Editing a minibinder against a bacterial YfcL family protein

The binding site on this YfcL family protein poses a problem of mixed chemistry. Its helices expose glycines, which offer little but backbone, alongside hydrophobic side chains and a scattering of charges, most of them acidic. A binder has to follow this uneven surface without stranding polar groups away from water. Every structure and outcome here is a computed prediction, and none comes from an experiment.

The target sequence is: MTIHEFEHKLLGLIDAMVATATEDELFAGGYLRGHISLAVARAELEGKTLVRDVKSYVLRSLNEAILEGELSEQDEELVQAMWQRLQQQAEA

The starting binder, 63 residues long, is: MSTFKEILKEDAKEDLYEYFDEFVRRIRKNIKDISKLTPDTKEAAIFAAKESGNEELLEALLQ

Structure prediction before any mutation:
């Protein structure tokens, strides 16, 4: 799977939730959508082609946000849980 | 010109509006000054604002 196919699947899964999304899911989806697109753009700029490279960039940016206290404990859990679920669904 | 990808992008743009509004609302609840976002989250928000066409927020993020 290319990194662009991976991104397309992830964003499609997020966007498919809109009709039934709770406020928590809208937040986590929007937050992750931005970080995923950033990670893919960075992978492209640095010549990375592997899904694992995109995952590493997403994890790095999320960890920095968590360490800086950007997210509440609840929001942190929401984002991380959704990220794990999206990865499993995009790769299934 | 116009493609299926461009049509899908337009629908995703509407979804991004909803996601982005809630994202900003939740962040401002925790961090009142968006200049204090981590650099990566700020860049992620800029991507989302550009994709959704939220020009007001894009200007605020770019200061």
């Amino acid at each position: 799977m290319t990194i662009h196919e991976f991104e397309h699947k992830l964003l499609g899964l997020i966007d498919a939730m809109v009709a039934t999304a709770t406020e928590d899911e809208l937040f986590a989806g929007g937050y992750l959508r931005g970080h995923i697109s950033l990670a893919v753009a960075r992978a492209e700029l640095e010549g990375k082609t592997l899904v694992r490279d995109v995952k590493s960039y997403v994890l790095r940016s999320l960890n920095e946000a968590i360490l800086e206290g950007e997210l509440s404990e609840q929001d942190e859990e929401l984002v991380q849980a959704m990220w794990q679920r999206l990865q499993q669904q995009a790769e299934a | 010109m116009s493609t299926f990808k461009e049509i899908l992008k337009e629908d995703a743009k509407e979804d991004l509006y909803e996601y982005f509004d809630e994202f900003v609302r939740r962040i401002r609840k925790n961090i009142k000054d968006i200049s204090k976002l981590t650099p990566d989250t700020k860049e992620a928000a800029i991507f989302a604002a550009k994709e959704s066409g939220n020009e007001e927020l894009l200007e605020a993020l770019l200061q």

The binder meets the target with two helices and the loop between them. In each round, a script edits the running best and the variant is compared with it. Edits always name binder residues.

Round 1 makes E22A+A48L, and the variant ranks better. In the binder's first helix, E22 lies against target L26 and F27 and close to the like charge of target E23. Alanine keeps only the L26 contact. In the second helix, A48 has no steady partner, whereas leucine reaches target G30 and R33. Binder R26 and N30 also gain contacts with target D75. Less repulsion and more buried surface are both plausible causes, but the round cannot separate them. Both edits carry forward.

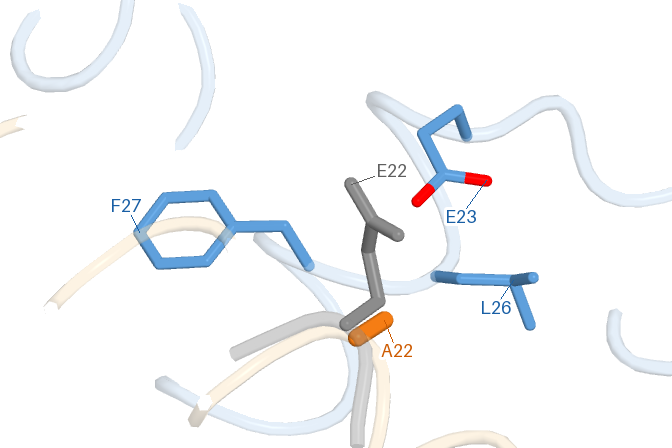
E22A beside target E23, L26 and F27, with the old side chain in gray, the new one in orange and target residues in blue. Each close-up shows one of several predicted models, with close polar atoms joined by dashes; the text follows the consensus of the predictions, so the two can differ.

Round 2 tries L37I+A44N, which ranks far worse. Binder L37, in the loop, rests against target E70, and A44, in the second helix, sits over target G34 and H35. The variant cannot be placed reliably, so its contacts are unknown. Asparagine may crowd a close approach between helices, though the branching of isoleucine could also matter.

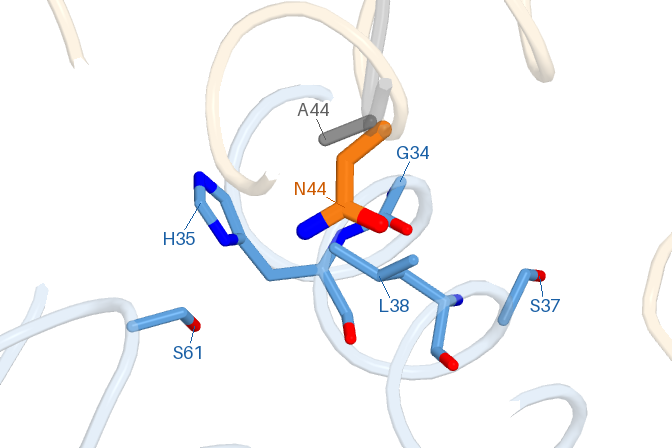
A44N, laid onto the earlier design's pose, near target G34, H35, S37, L38 and S61.

With D15A+A44N, round 3 also ranks far worse. Binder D15, in the first helix, ordinarily touches target V18, but again no dependable binding arrangement emerges. The shared A44N edit draws suspicion, although neither round tests it alone.

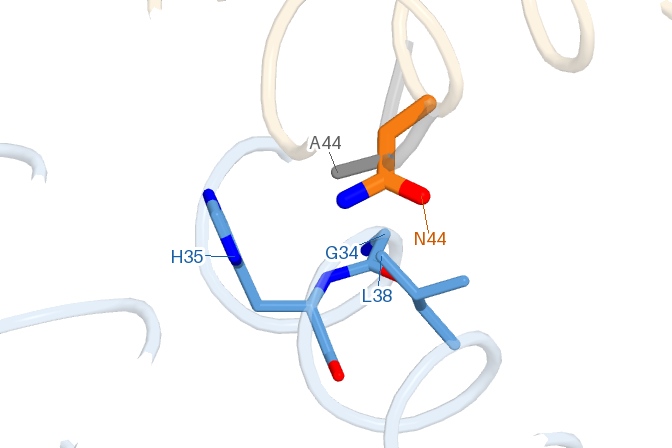
A44N with target G34, H35 and L38.

In round 4, F47K ranks far worse. The phenylalanine, in the second helix, covers target S37, L38 and A41. A flexible, charged lysine may be a poor substitute for that flat hydrophobic ring, but the variant's position is too uncertain to show this.

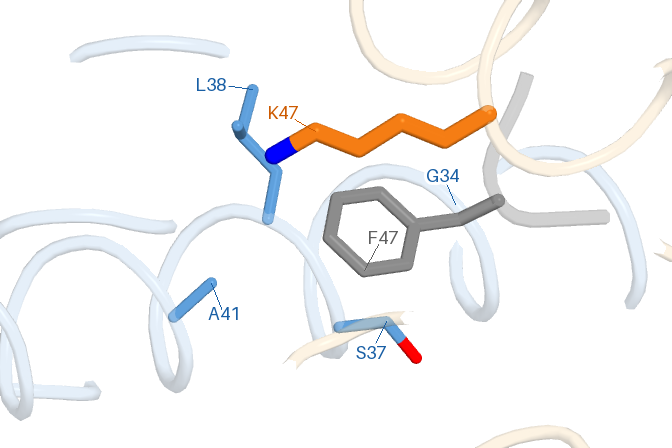
F47K with target G34, S37, L38 and A41.

Round 5 pairs I27G+E43F and ranks far worse. In the running best, binder I27 in the first helix touches target F27, and E43 in the second touches target L38. Glycine removes a hydrophobic side chain and tends to loosen helices, while phenylalanine adds bulk. Without a trustworthy model of the complex, either could be responsible.

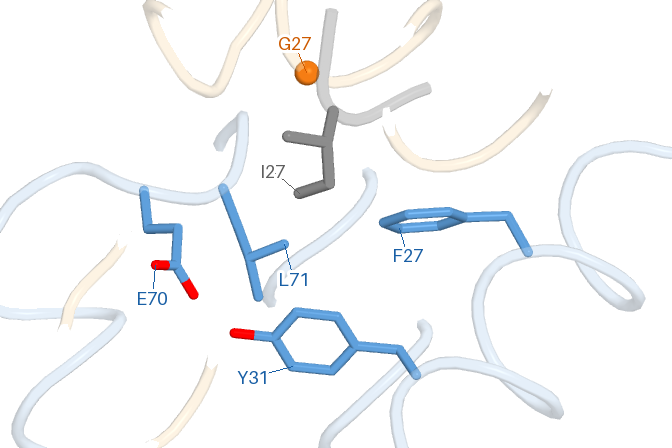
I27G with target F27, Y31, E70 and L71.

A44M, the sole edit of round 6, ranks far worse. The alanine's snug fit over target G34 and H35 gives way to an uncertain placement of the binder. Because methionine is nonpolar and favors helices, size is the likely trouble. A glycine lets a neighboring helix come very close, leaving perhaps only enough room for a methyl group.

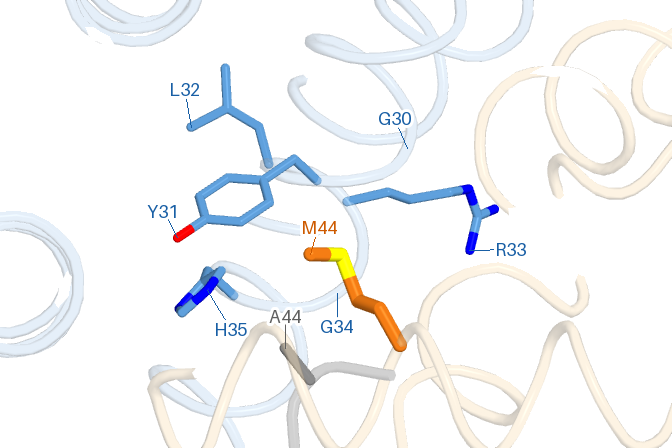
A44M, laid onto the earlier design's pose, beside the target stretch from G30 to H35.

Round 7 makes Y19L, and the design ranks far better. The tyrosine, in the first helix, lies among target I14, V18, L26, G29 and G30 and forms a hydrogen bond with the backbone of I14. Leucine gives up that bond but keeps all the same neighbors. This largely nonpolar hollow seems to suit a compact aliphatic side chain, and a hydrogen bond need not repay the cost of burying a hydroxyl. Y19L joins the running best.

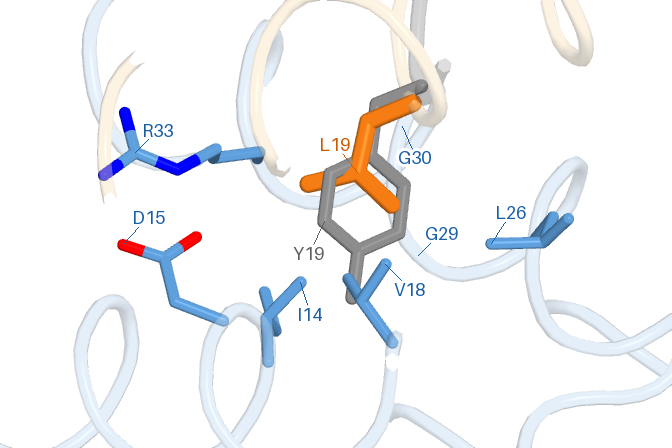
Y19L among target I14, D15, V18, L26, G29, G30 and R33.

Round 8 brings A22W, which ranks worse. Alanine touches only target L26, and tryptophan adds target E23. Elsewhere, binder E18 reaches target L26 and binder D40 bonds to target S61, but binder R25 loses its salt bridge with target E23. The large ring may interfere with that charge pair at a cost the added contacts do not cover.

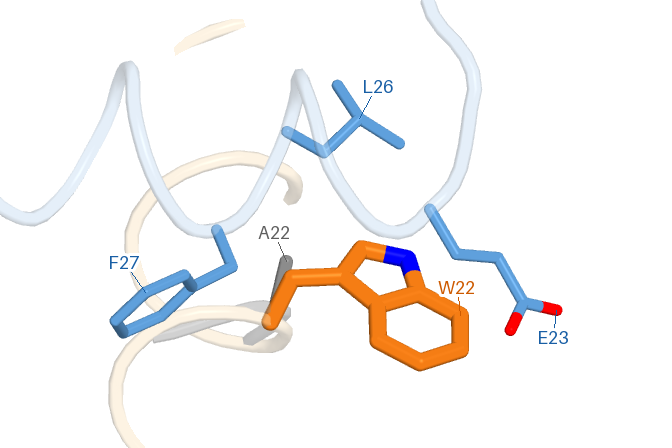
A22W beside target E23, L26 and F27.

The F23I+T38R variant of round 9 ranks far worse. Binder F23, in the first helix, leans on target Y31. Binder T38, in the loop, touches target A65 and E68 and forms hydrogen bonds with target E70, one through the backbone. Arginine might seem suited to these acidic neighbors, yet it cannot copy threonine's short geometry. The variant has no reliable docking position, and the two edits cannot be told apart here.

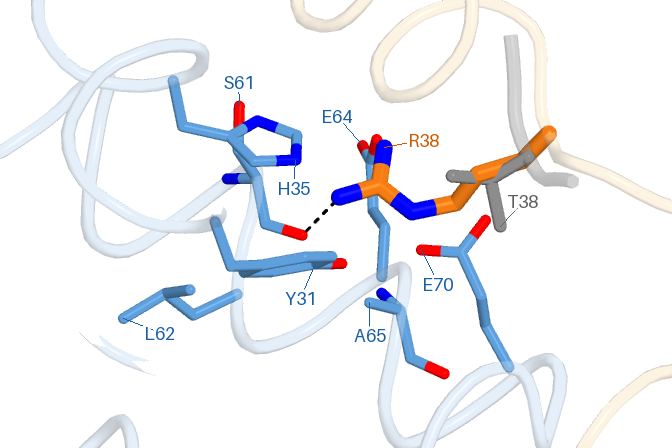
T38R with target Y31, H35, S61, L62, E64, A65 and E70.

Round 10 applies F47K to the running best that now contains L19, and it ranks about the same. Lysine keeps contact with target S37 and L38, presumably through its hydrocarbon stem, and loses target A41. Binder F23 gains target G30, and binder D40 bonds to target S61. The contrast with round 4 suggests that an edit's effect depends on its background, with L19 perhaps steadying the interface. F47 stays.

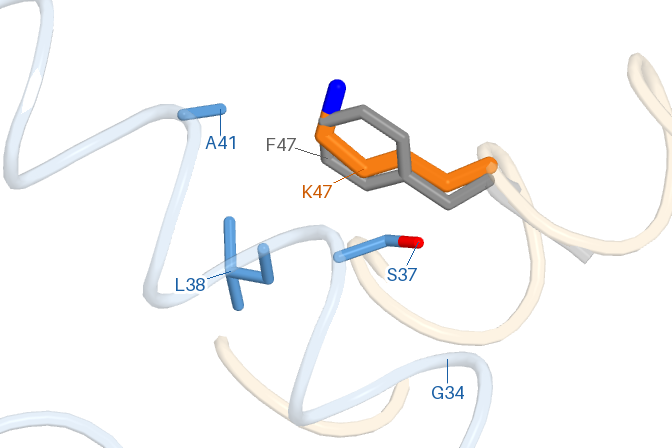
F47K beside target G34, S37, L38 and A41.

R26P, in round 11, ranks far worse. The arginine, in the first helix, forms salt bridges with target D24 and D75 and lies against target F27. Proline merely grazes F27. Although binder F23 and L48 gain glycine contacts, binder N30 loses its bond to target D75, and binder I31 and T38 lose interactions with target E70. Proline probably costs twice, by removing the charge and by disturbing the helix.

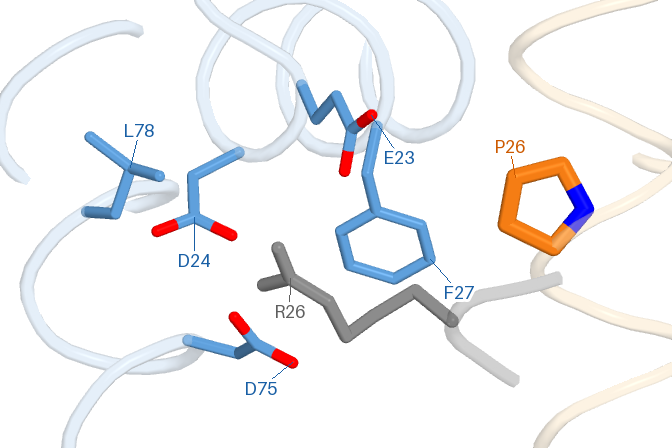
R26P with target E23, D24, F27, D75 and L78.

Round 12 tests L16W, and the result ranks far worse. Both side chains touch target R33 from the first helix, so the main changes lie elsewhere. Binder F23 picks up target F27, but binder F47 leaves target S37 and A41, and binder L48 leaves target G30. The bulky ring may be pushing the second helix out of place.

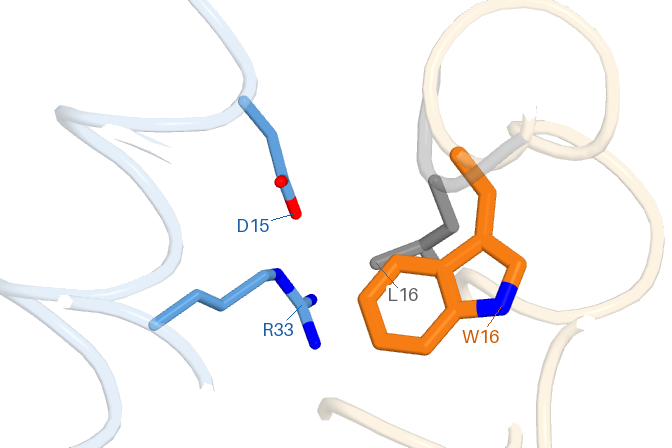
L16W beside target D15 and R33.

In round 13, F23I by itself ranks far worse. Isoleucine keeps the contact with target Y31 and adds target G30, while binder L19 loses target G29. These small shifts hardly explain so large a drop. The aromatic ring may fit better than a beta-branched side chain, which is also less at home in a helix. This edit alone could account for round 9, leaving the effect of T38R unknown.

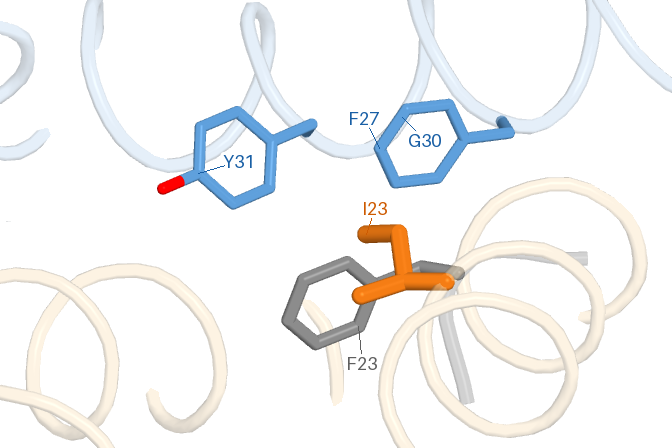
F23I beside target F27, G30 and Y31.

Round 14 combines A22K+A44Y and ranks far worse. Lysine replaces the alanine next to target L26, tyrosine replaces the one over target G34 and H35, and the complex can no longer be modelled with confidence. Crowding at binder position 44 would fit every larger residue tried there, but A22K may contribute.

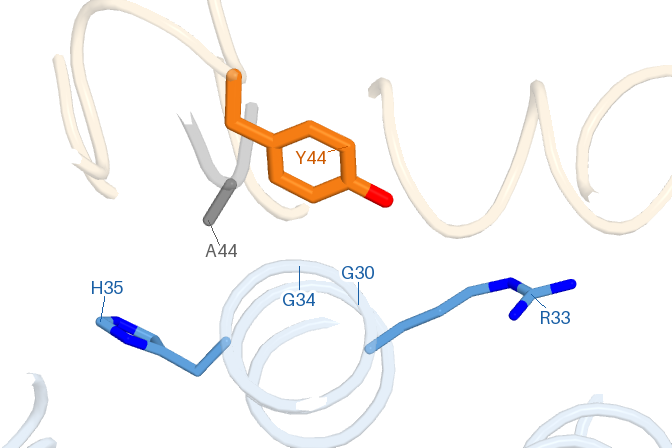
A44Y with target G30, R33, G34 and H35.

Round 15 makes R26H, which ranks worse. Histidine still touches target F27 and forms a hydrogen bond with target D75, but both salt bridges disappear. Binder N30 loses its bond to D75, while binder F23 gains target F27. Shorter and mostly neutral, histidine appears to do only part of arginine's job, which would explain a milder loss than with proline.

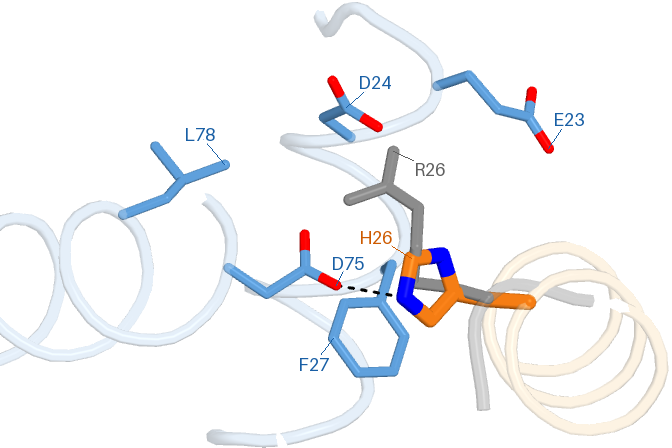
R26H with target E23, D24, F27, D75 and L78.

With E18I, the design in round 16 ranks far better. The glutamate, in the first helix, touches target V18 alone, whereas isoleucine spans target V18 and L26. Binder F23 gains target G30, binder D40 bonds to target S61, and binder L48 shifts from target G30 to G34. Replacing a charge with hydrocarbon next to L19 probably extends the hydrophobic patch that the two proteins share. The edit is kept.

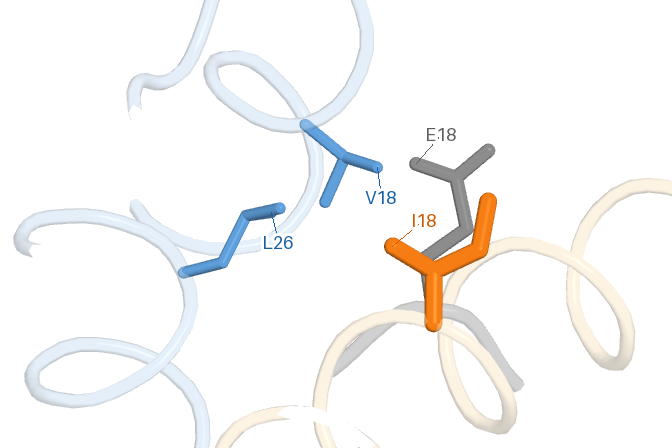
E18I beside target V18 and L26.

The best design overall carries E18I+Y19L+E22A+A48L. It ranks far better than the start, and its predicted interface is confident.

Its sequence is: MSTFKEILKEDAKEDLYILFDAFVRRIRKNIKDISKLTPDTKEAAIFLAKESGNEELLEALLQ

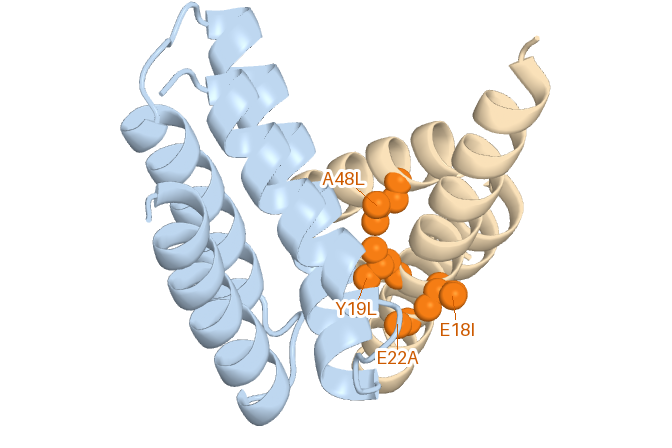
The whole final complex, with the target in pale blue, the binder in pale orange and the side chains that differ from the start as orange spheres.

Against this target, the predictions favor aliphatic side chains at binder positions 18 and 19, covering the patch around target V18 and L26. They favor phenylalanine at binder position 23 beside target Y31, arginine at 26 between target D24 and D75, and alanine at 44 over target G34. Alanine at binder position 22 and leucine at 48 are favored as a pair. Binder T38 and T41 supply modelled hydrogen bonds to target E70, though neither is tested alone, and binder position 47 accepts lysine only in the design containing L19. The predictions argue against tryptophan at binder positions 16 and 22, isoleucine at 23, proline or histidine at 26, and added bulk at 44.